The surface that this nanobody covered on bacterial 5-hydroxyisourate hydrolase was made of several strands and their adjoining loops. It offered aliphatic and aromatic side chains, exposed backbone, and charges of both signs. All structures and binding effects described here were predicted by computation, and none was measured in a laboratory.

Target sequence: MSKISTHALDLTRGRPAAGLGVRLLHQGKLLTEITTNADGRSEAPLALDPATGDYQIEFSVGPYYRQLGIDSPFLETVPIAFRVTAGESYHIPLSFTPWAYSTYRGS

Starting nanobody: QVQLVESGGGLVQAGGSLRLSCAASGSIDGYAVYGWYRQAPGKQRELVAAIIGGGIPIYADSVKGRFTLSRDNAKNTVYLQMNSLKPEDTAVYYCNVLDEGGYWGQGTQVTVSS

Predicted complex (target, then binder):
Amino acid sequence: MSKISTHALDLTRGRPAAGLGVRLLHQGKLLTEITTNADGRSEAPLALDPATGDYQIEFSVGPYYRQLGIDSPFLETVPIAFRVTAGESYHIPLSFTPWAYSTYRGS
Amino acid sequence: QVQLVESGGGLVQAGGSLRLSCAASGSIDGYAVYGWYRQAPGKQRELVAAIIGGGIPIYADSVKGRFTLSRDNAKNTVYLQMNSLKPEDTAVYYCNVLDEGGYWGQGTQVTVSS
């Protein structure tokens, strides 16, 4: 069973990003909206057996830092667009500060 | 279960250089984030630099162009080369490995005299 998953890492505080809003869109339409758990992950995969097509994960970095009392005047919503081939799994983590982020296709 | 040992701190004059090392032991995910943080007296701990796996390092604005983060995956060791040091770089420097949770070293003091 293939999946789309994520893992959010708060580099400002050096810990997993708990309480980060994450949205998964397929061809512009919202499929899933979650808040990350204590480990910086979703409790369930963002999608199971995703269809082939264009996807975007949106990370609400601005609101996340503001709820912690940390100024975040630059990054607000971080979008990561990617293509999916049905039958393949995609792990799309995010490591971020208010000013920079990094992602890659993980395992 | 991860242990981190920092070394390379010390006293240096402004304009000088230091190289910090952080040796990690234990089982570490190949995609873990390695980072250096610092805490000056009376201030909150702040990110200095971090790197994911083989990716491009992220640096705090205050150290860009002066500090270089590198990683030796074979030795599970990250290095922070600190050039053109300024008195405001004075702090305890902590190594961090961010995986499922976060692991912190005990810190190494860097003091930059004017």

Residues are numbered sequentially along each chain, not by an antibody scheme. At the start, binder V33, L47 and A50 gathered around target L11, while binder Y37 hydrogen-bonded to the backbone of target L11 and G14. Each variant was made from the running best, initially this design.

The first variant combined A32E in CDR1 with I52L in CDR2. The alanine had no stable contact, and the isoleucine lay against target S95 and Y104. Calculations indicated that the pair favored complex formation, and both edits were kept. The glutamate hydrogen-bonded to target H7 and H91, while the leucine reached target P93, L94 and T103 as well as the earlier partners. The new polar bonds, the broader packing or both may have been responsible.

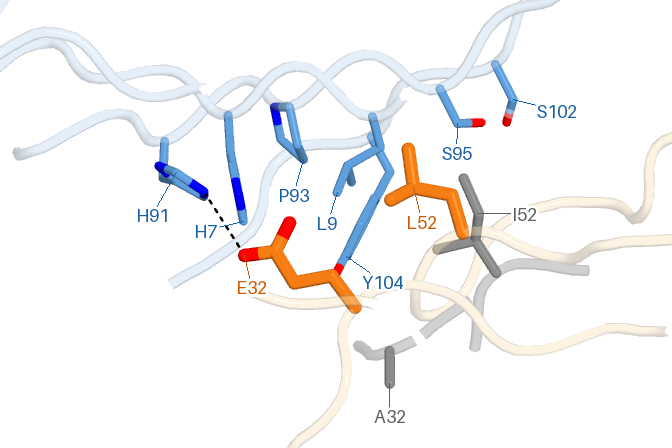
I52L and A32E are shown near target H7, H91, P93 and Y104, with old side chains gray, new ones orange and target residues blue. Dashes in these pictures mark polar contacts in a single prediction; a bond that most other predictions lack is treated as absent in the text.

In CDR3, E100D was paired with G102A. The glutamate had touched target D39 and formed a salt bridge with target R41, and the glycine had grazed target G14 and P16. Judged against the running best, predicted binding improved greatly, and both edits were carried forward. The aspartate kept the bridge despite the nearby negative charge of target D39, and the alanine met target R15. A shorter acid and a less flexible backbone could each have lowered the cost of ordering the loop.

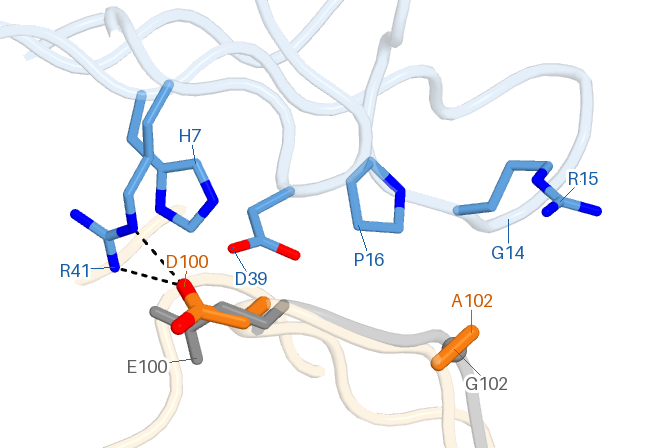
E100D and G102A are shown with target G14, R15, P16, D39 and R41.

E32A changed a residue resting on target H7 and L9, while G53I replaced a CDR2 glycine at the edge of target Y104. In the model, the pair made the binder far less sticky, and it was dropped. The isoleucine met target S102 and Y104, but the alanine held nothing. The new packing apparently could not offset the loss of the glutamate, or was itself disruptive.

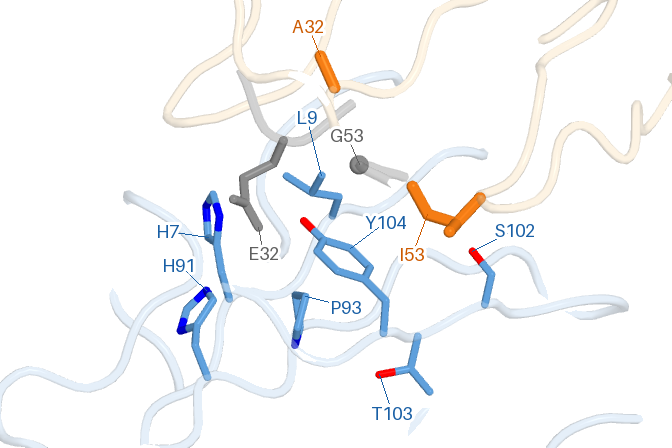
E32A and G53I are shown with target H7, L9, S102 and Y104.

G55K altered another CDR2 glycine that skimmed target Y104, and D100S removed the acid bridging to target R41. The change seemed to hurt predicted binding and was not kept. The lysine found no lasting partner, and the serine touched only target D39. The missing salt bridge was a likely cause.

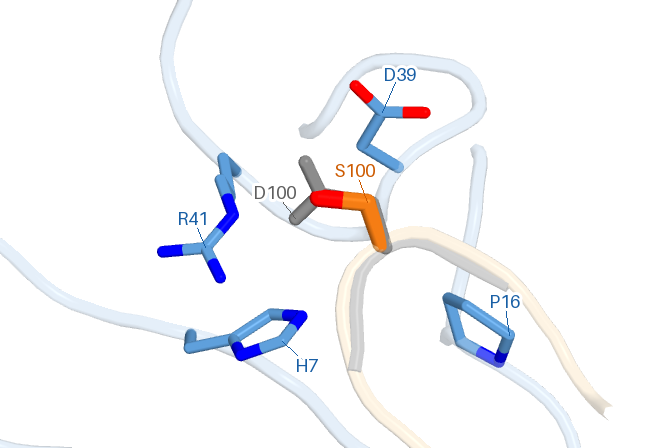
D100S is shown with target H7, P16, D39 and R41.

D100R reversed the charge facing target R41, and I58W enlarged a CDR2 residue lying on target L11, A100 and Y101. Calculations indicated that the pair strongly disfavored complex formation, so the running best stood. The arginine had no stable contact, and the tryptophan only brushed target A100. Charge repulsion and excess bulk may both have contributed.

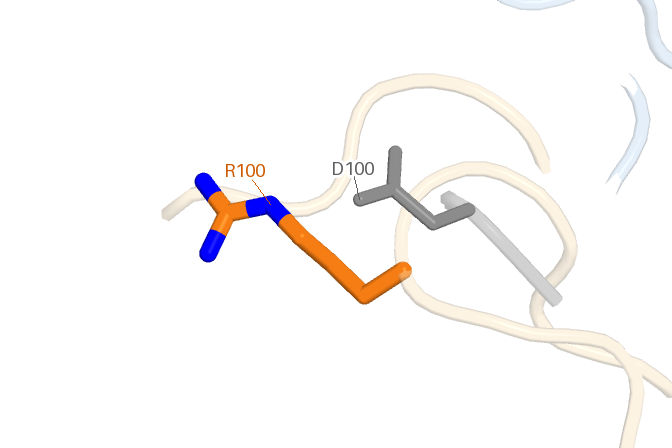
D100R is shown with the old binder laid onto the new pose and no target residue near enough to draw.

G53V alone added a side chain where glycine had grazed target Y104. Against the running best, it brought essentially no change in predicted binding and was set aside. The valine made a backbone hydrogen bond to that tyrosine, while binder L52 lost touch with target L94. Small gains and losses perhaps cancelled.

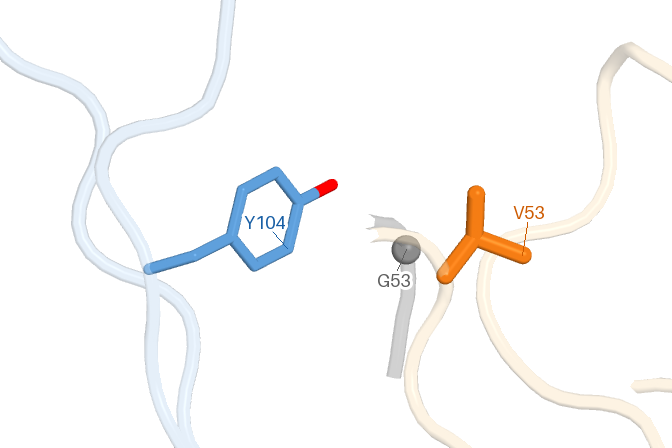
G53V is shown beside target Y104.

D99N neutralized a CDR3 residue with a backbone hydrogen bond to target H7. The modelled binder was about as sticky as before, and the edit was not retained. The asparagine kept that bond and added one to target R41. An amide of similar size seemed an adequate substitute, as might be expected for a contact made through the backbone.

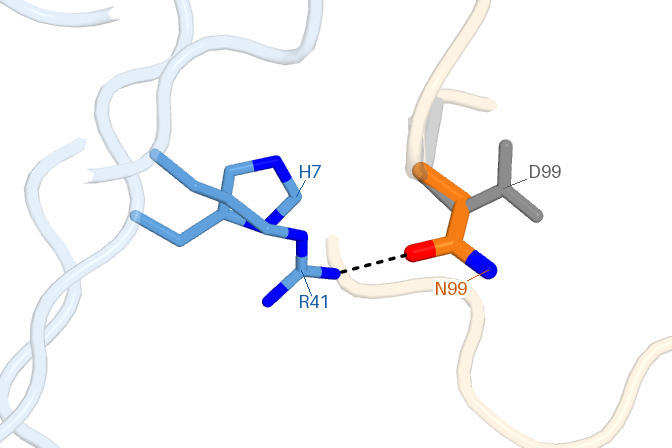
D99N is shown with target H7 and R41.

L52K put a charge in place of the leucine spanning target P93, L94, S95, T103 and Y104. It seemed to hurt predicted binding severely and was discarded. Of those partners, the lysine retained only the tyrosine. This uncharged patch probably offered little compensation for stripping water from an ammonium group.

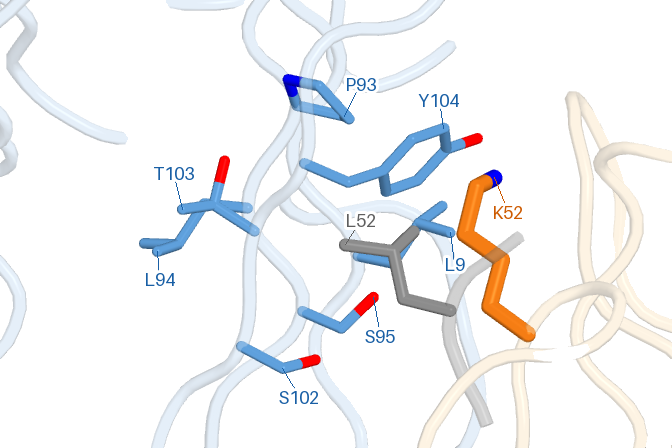
L52K is shown with target P93, L94, S95, T103 and Y104.

D100K replaced the aspartate that touched target D39 and paired with target R41. Calculations indicated that it disfavored complex formation, and the aspartate stayed. The lysine still touched target D39, but the salt bridge was gone. With no other contact changing, this suggested that pairing with the target's arginine mattered more than avoiding its aspartate.

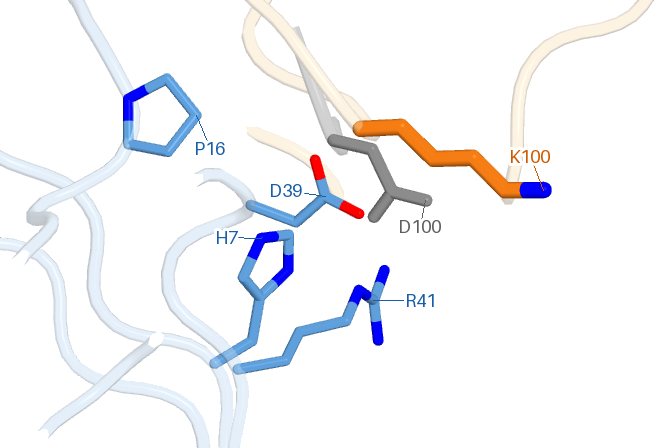
D100K is shown with target H7, P16, D39 and R41.

E32Y and G53F introduced rings where glutamate had lain on target H7 and L9 and glycine had skimmed target Y104. Relative to the running best, predicted binding diminished, and neither edit was kept. The phenylalanine spread over target L9, P93, L94, S95, S102 and Y104 and made backbone hydrogen bonds. However, the new tyrosine found no partner, and binder L52 left target P93 and L94. The phenylalanine may largely have taken over ground that was already well occupied.

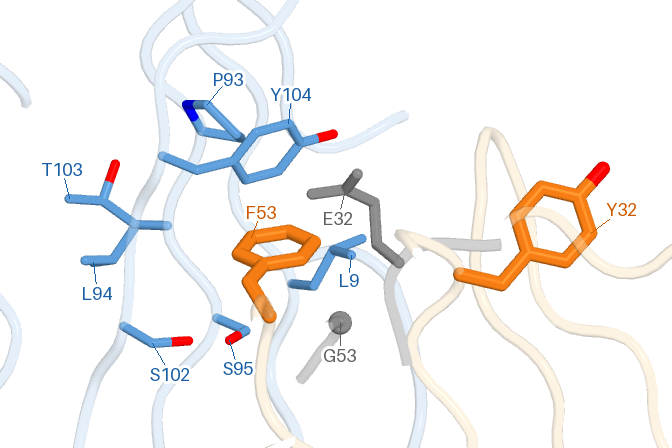
G53F and E32Y are shown near target L9, P93, S95 and Y104, with the old binder laid onto the new pose.

I56V trimmed a CDR2 residue that scarcely reached target S102, and L98Q changed a CDR3 leucine lying on target L9, G14 and R15. Modelled stickiness hardly moved, and the running best remained. The valine stayed peripheral, while the glutamine gave up target L9 and hydrogen-bonded to the backbone of target R15, plausibly an even trade.

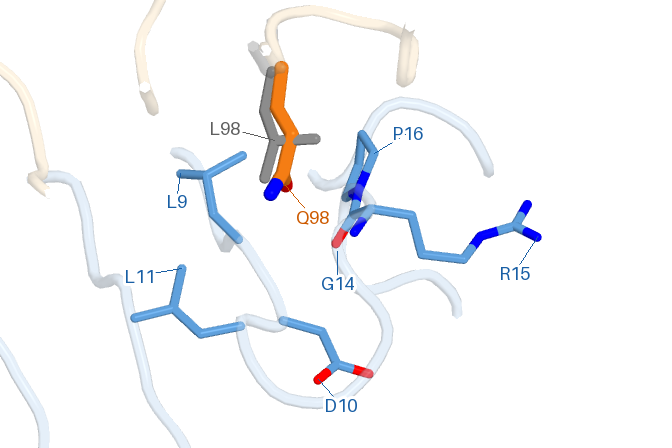
L98Q is shown with target L9, G14, R15 and P16.

L52W enlarged the leucine seated between target P93 and Y104, and I58M replaced the isoleucine on target L11, A100 and Y101. The change seemed to hurt computed binding and was dropped. The methionine preserved its partners and the tryptophan lost only target L94, although binder E32 no longer lay against target H7. These modest shifts did not clearly explain the result.

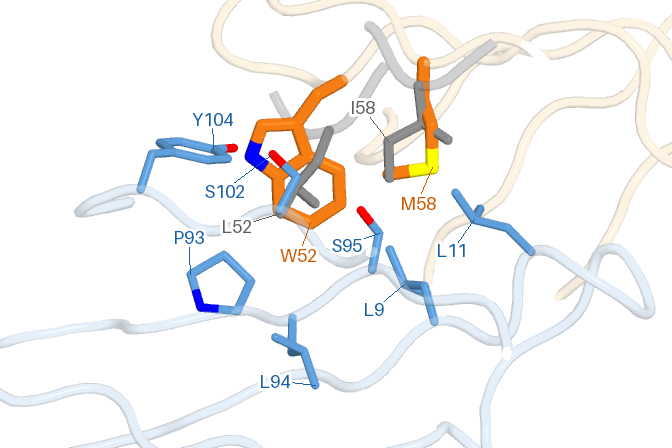
L52W and I58M are shown with target L11, P93, L94, S95 and Y104.

L52V shortened the same leucine, while V33F enlarged a CDR1 valine touching target L9 and L11. Calculations indicated that the pair greatly disfavored complex formation, and it went no further. The new valine reached only target Y104, and the phenylalanine exchanged target L11 for S95. Binder I58 also lost target L11, so packing had probably suffered on both patches.

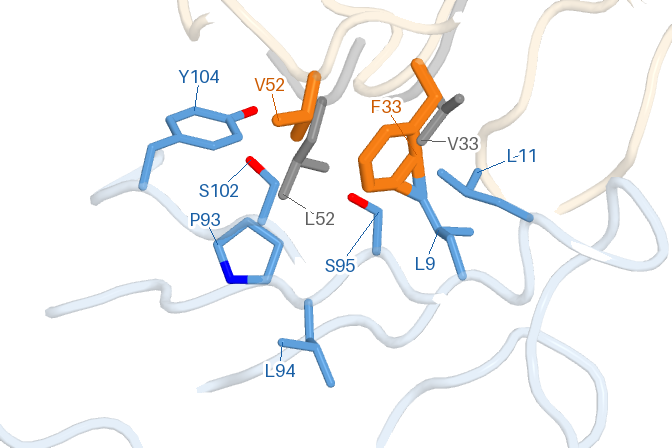
L52V and V33F are shown with target L9, L11, P93, S95 and Y104.

I28G removed a CDR1 side chain with no stable hold on the target. Judged against the running best, it improved predicted binding and was adopted. The glycine made no contact either, and binder V33 lost its contact with target L11, so the contacts did not account for the gain. A change in the loop's conformational freedom was one possibility.

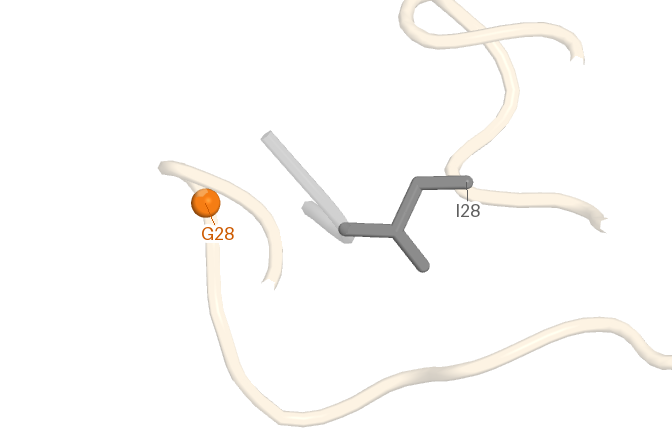
I28G is shown with the old binder laid onto the new pose and no target residue within drawing range.

N96Y replaced a CDR3 asparagine that touched target G14 and hydrogen-bonded to its backbone. It made the modelled binder much less sticky and was discarded. The tyrosine bonded to the backbone of both target G14 and R15, but binder Y37 lost its bond to target G14, and binder L98 and A102 came away from target G14 and R15, respectively. The ring probably crowded its neighbors.

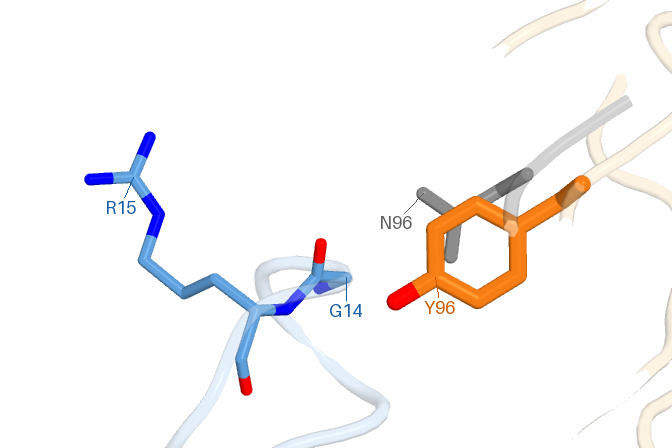
N96Y is shown with target G14 and R15.

In CDR2, A50T altered the alanine on target L11, and L52G removed the side chain covering target P93, L94, S95 and Y104. The pair seemed to hurt predicted binding greatly and was not kept. The threonine still met target L11, but the glycine held nothing, and binder I58 lost target L11 and A100. The vacated patch was the likeliest cause.

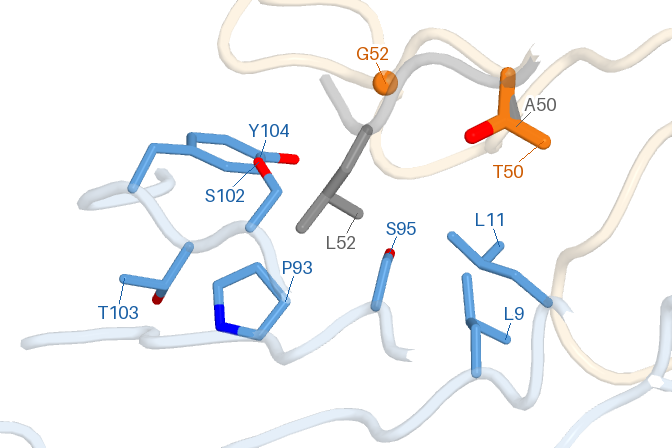
L52G and A50T are shown with target L11, P93, S95 and Y104.

Y34M changed a CDR1 tyrosine with no stable target contact, and G53V again replaced the glycine grazing target Y104. Calculations indicated that the pair favored complex formation, and both edits were kept. The valine rested on target Y104, the methionine made no contact, and binder E32 gained a hydrogen bond to target H91 and contact with target P93. Since G53V alone had been neutral in an earlier background, an indirect effect of Y34M or cooperation among edits seemed plausible.

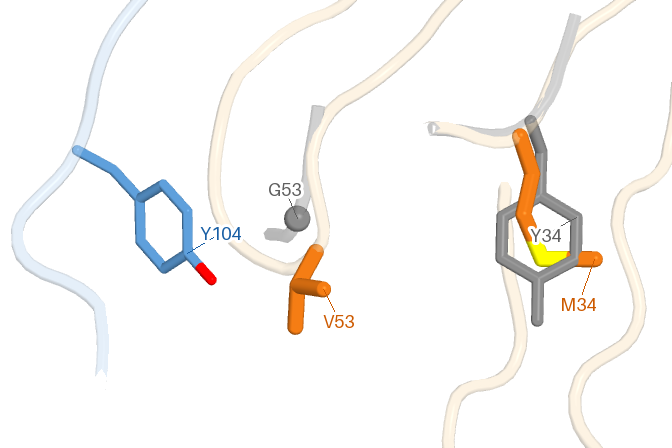
G53V and Y34M are shown with target Y104.

That variant was the best overall, carrying I28G, A32E, Y34M, I52L, G53V, E100D and G102A. It was predicted to bind far better than the starting nanobody, and its interface was modelled with confidence.

Final nanobody: QVQLVESGGGLVQAGGSLRLSCAASGSGDGYEVMGWYRQAPGKQRELVAAILVGGIPIYADSVKGRFTLSRDNAKNTVYLQMNSLKPEDTAVYYCNVLDDGAYWGQGTQVTVSS

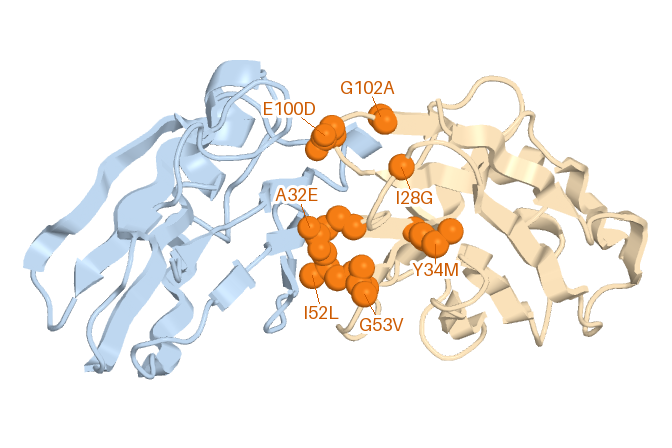
The whole final complex is shown with the target pale blue, the binder pale orange and the side chains that differ from the start as orange spheres.

Taken together, the predictions favored medium-sized aliphatic side chains on the target's uncharged patches. Leucine at binder position 52 spanned target P93 to Y104, while binder V33, A50 and I58 surrounded target L11. Among polar contacts, they favored glutamate at binder position 32, facing target H7 and H91, although that position was never varied alone. They also favored an acid at binder position 100, facing target R41. Binder Y37 and a compact N96 held the target backbone around G14, and the best design had small nonpolar residues at binder positions 53 and 102, against target Y104 and R15. Amides were tolerated at binder positions 98 and 99.

The clearest things to avoid, according to the predictions, were lysine at binder position 52 or 100 and tyrosine at 96. Variants that shrank or enlarged binder L52, or placed aromatic rings at binder positions 32, 33, 53 or 58, also fared worse, though each carried a second edit. Added contacts did not improve predicted binding when bulky side chains made them at the expense of established neighbors.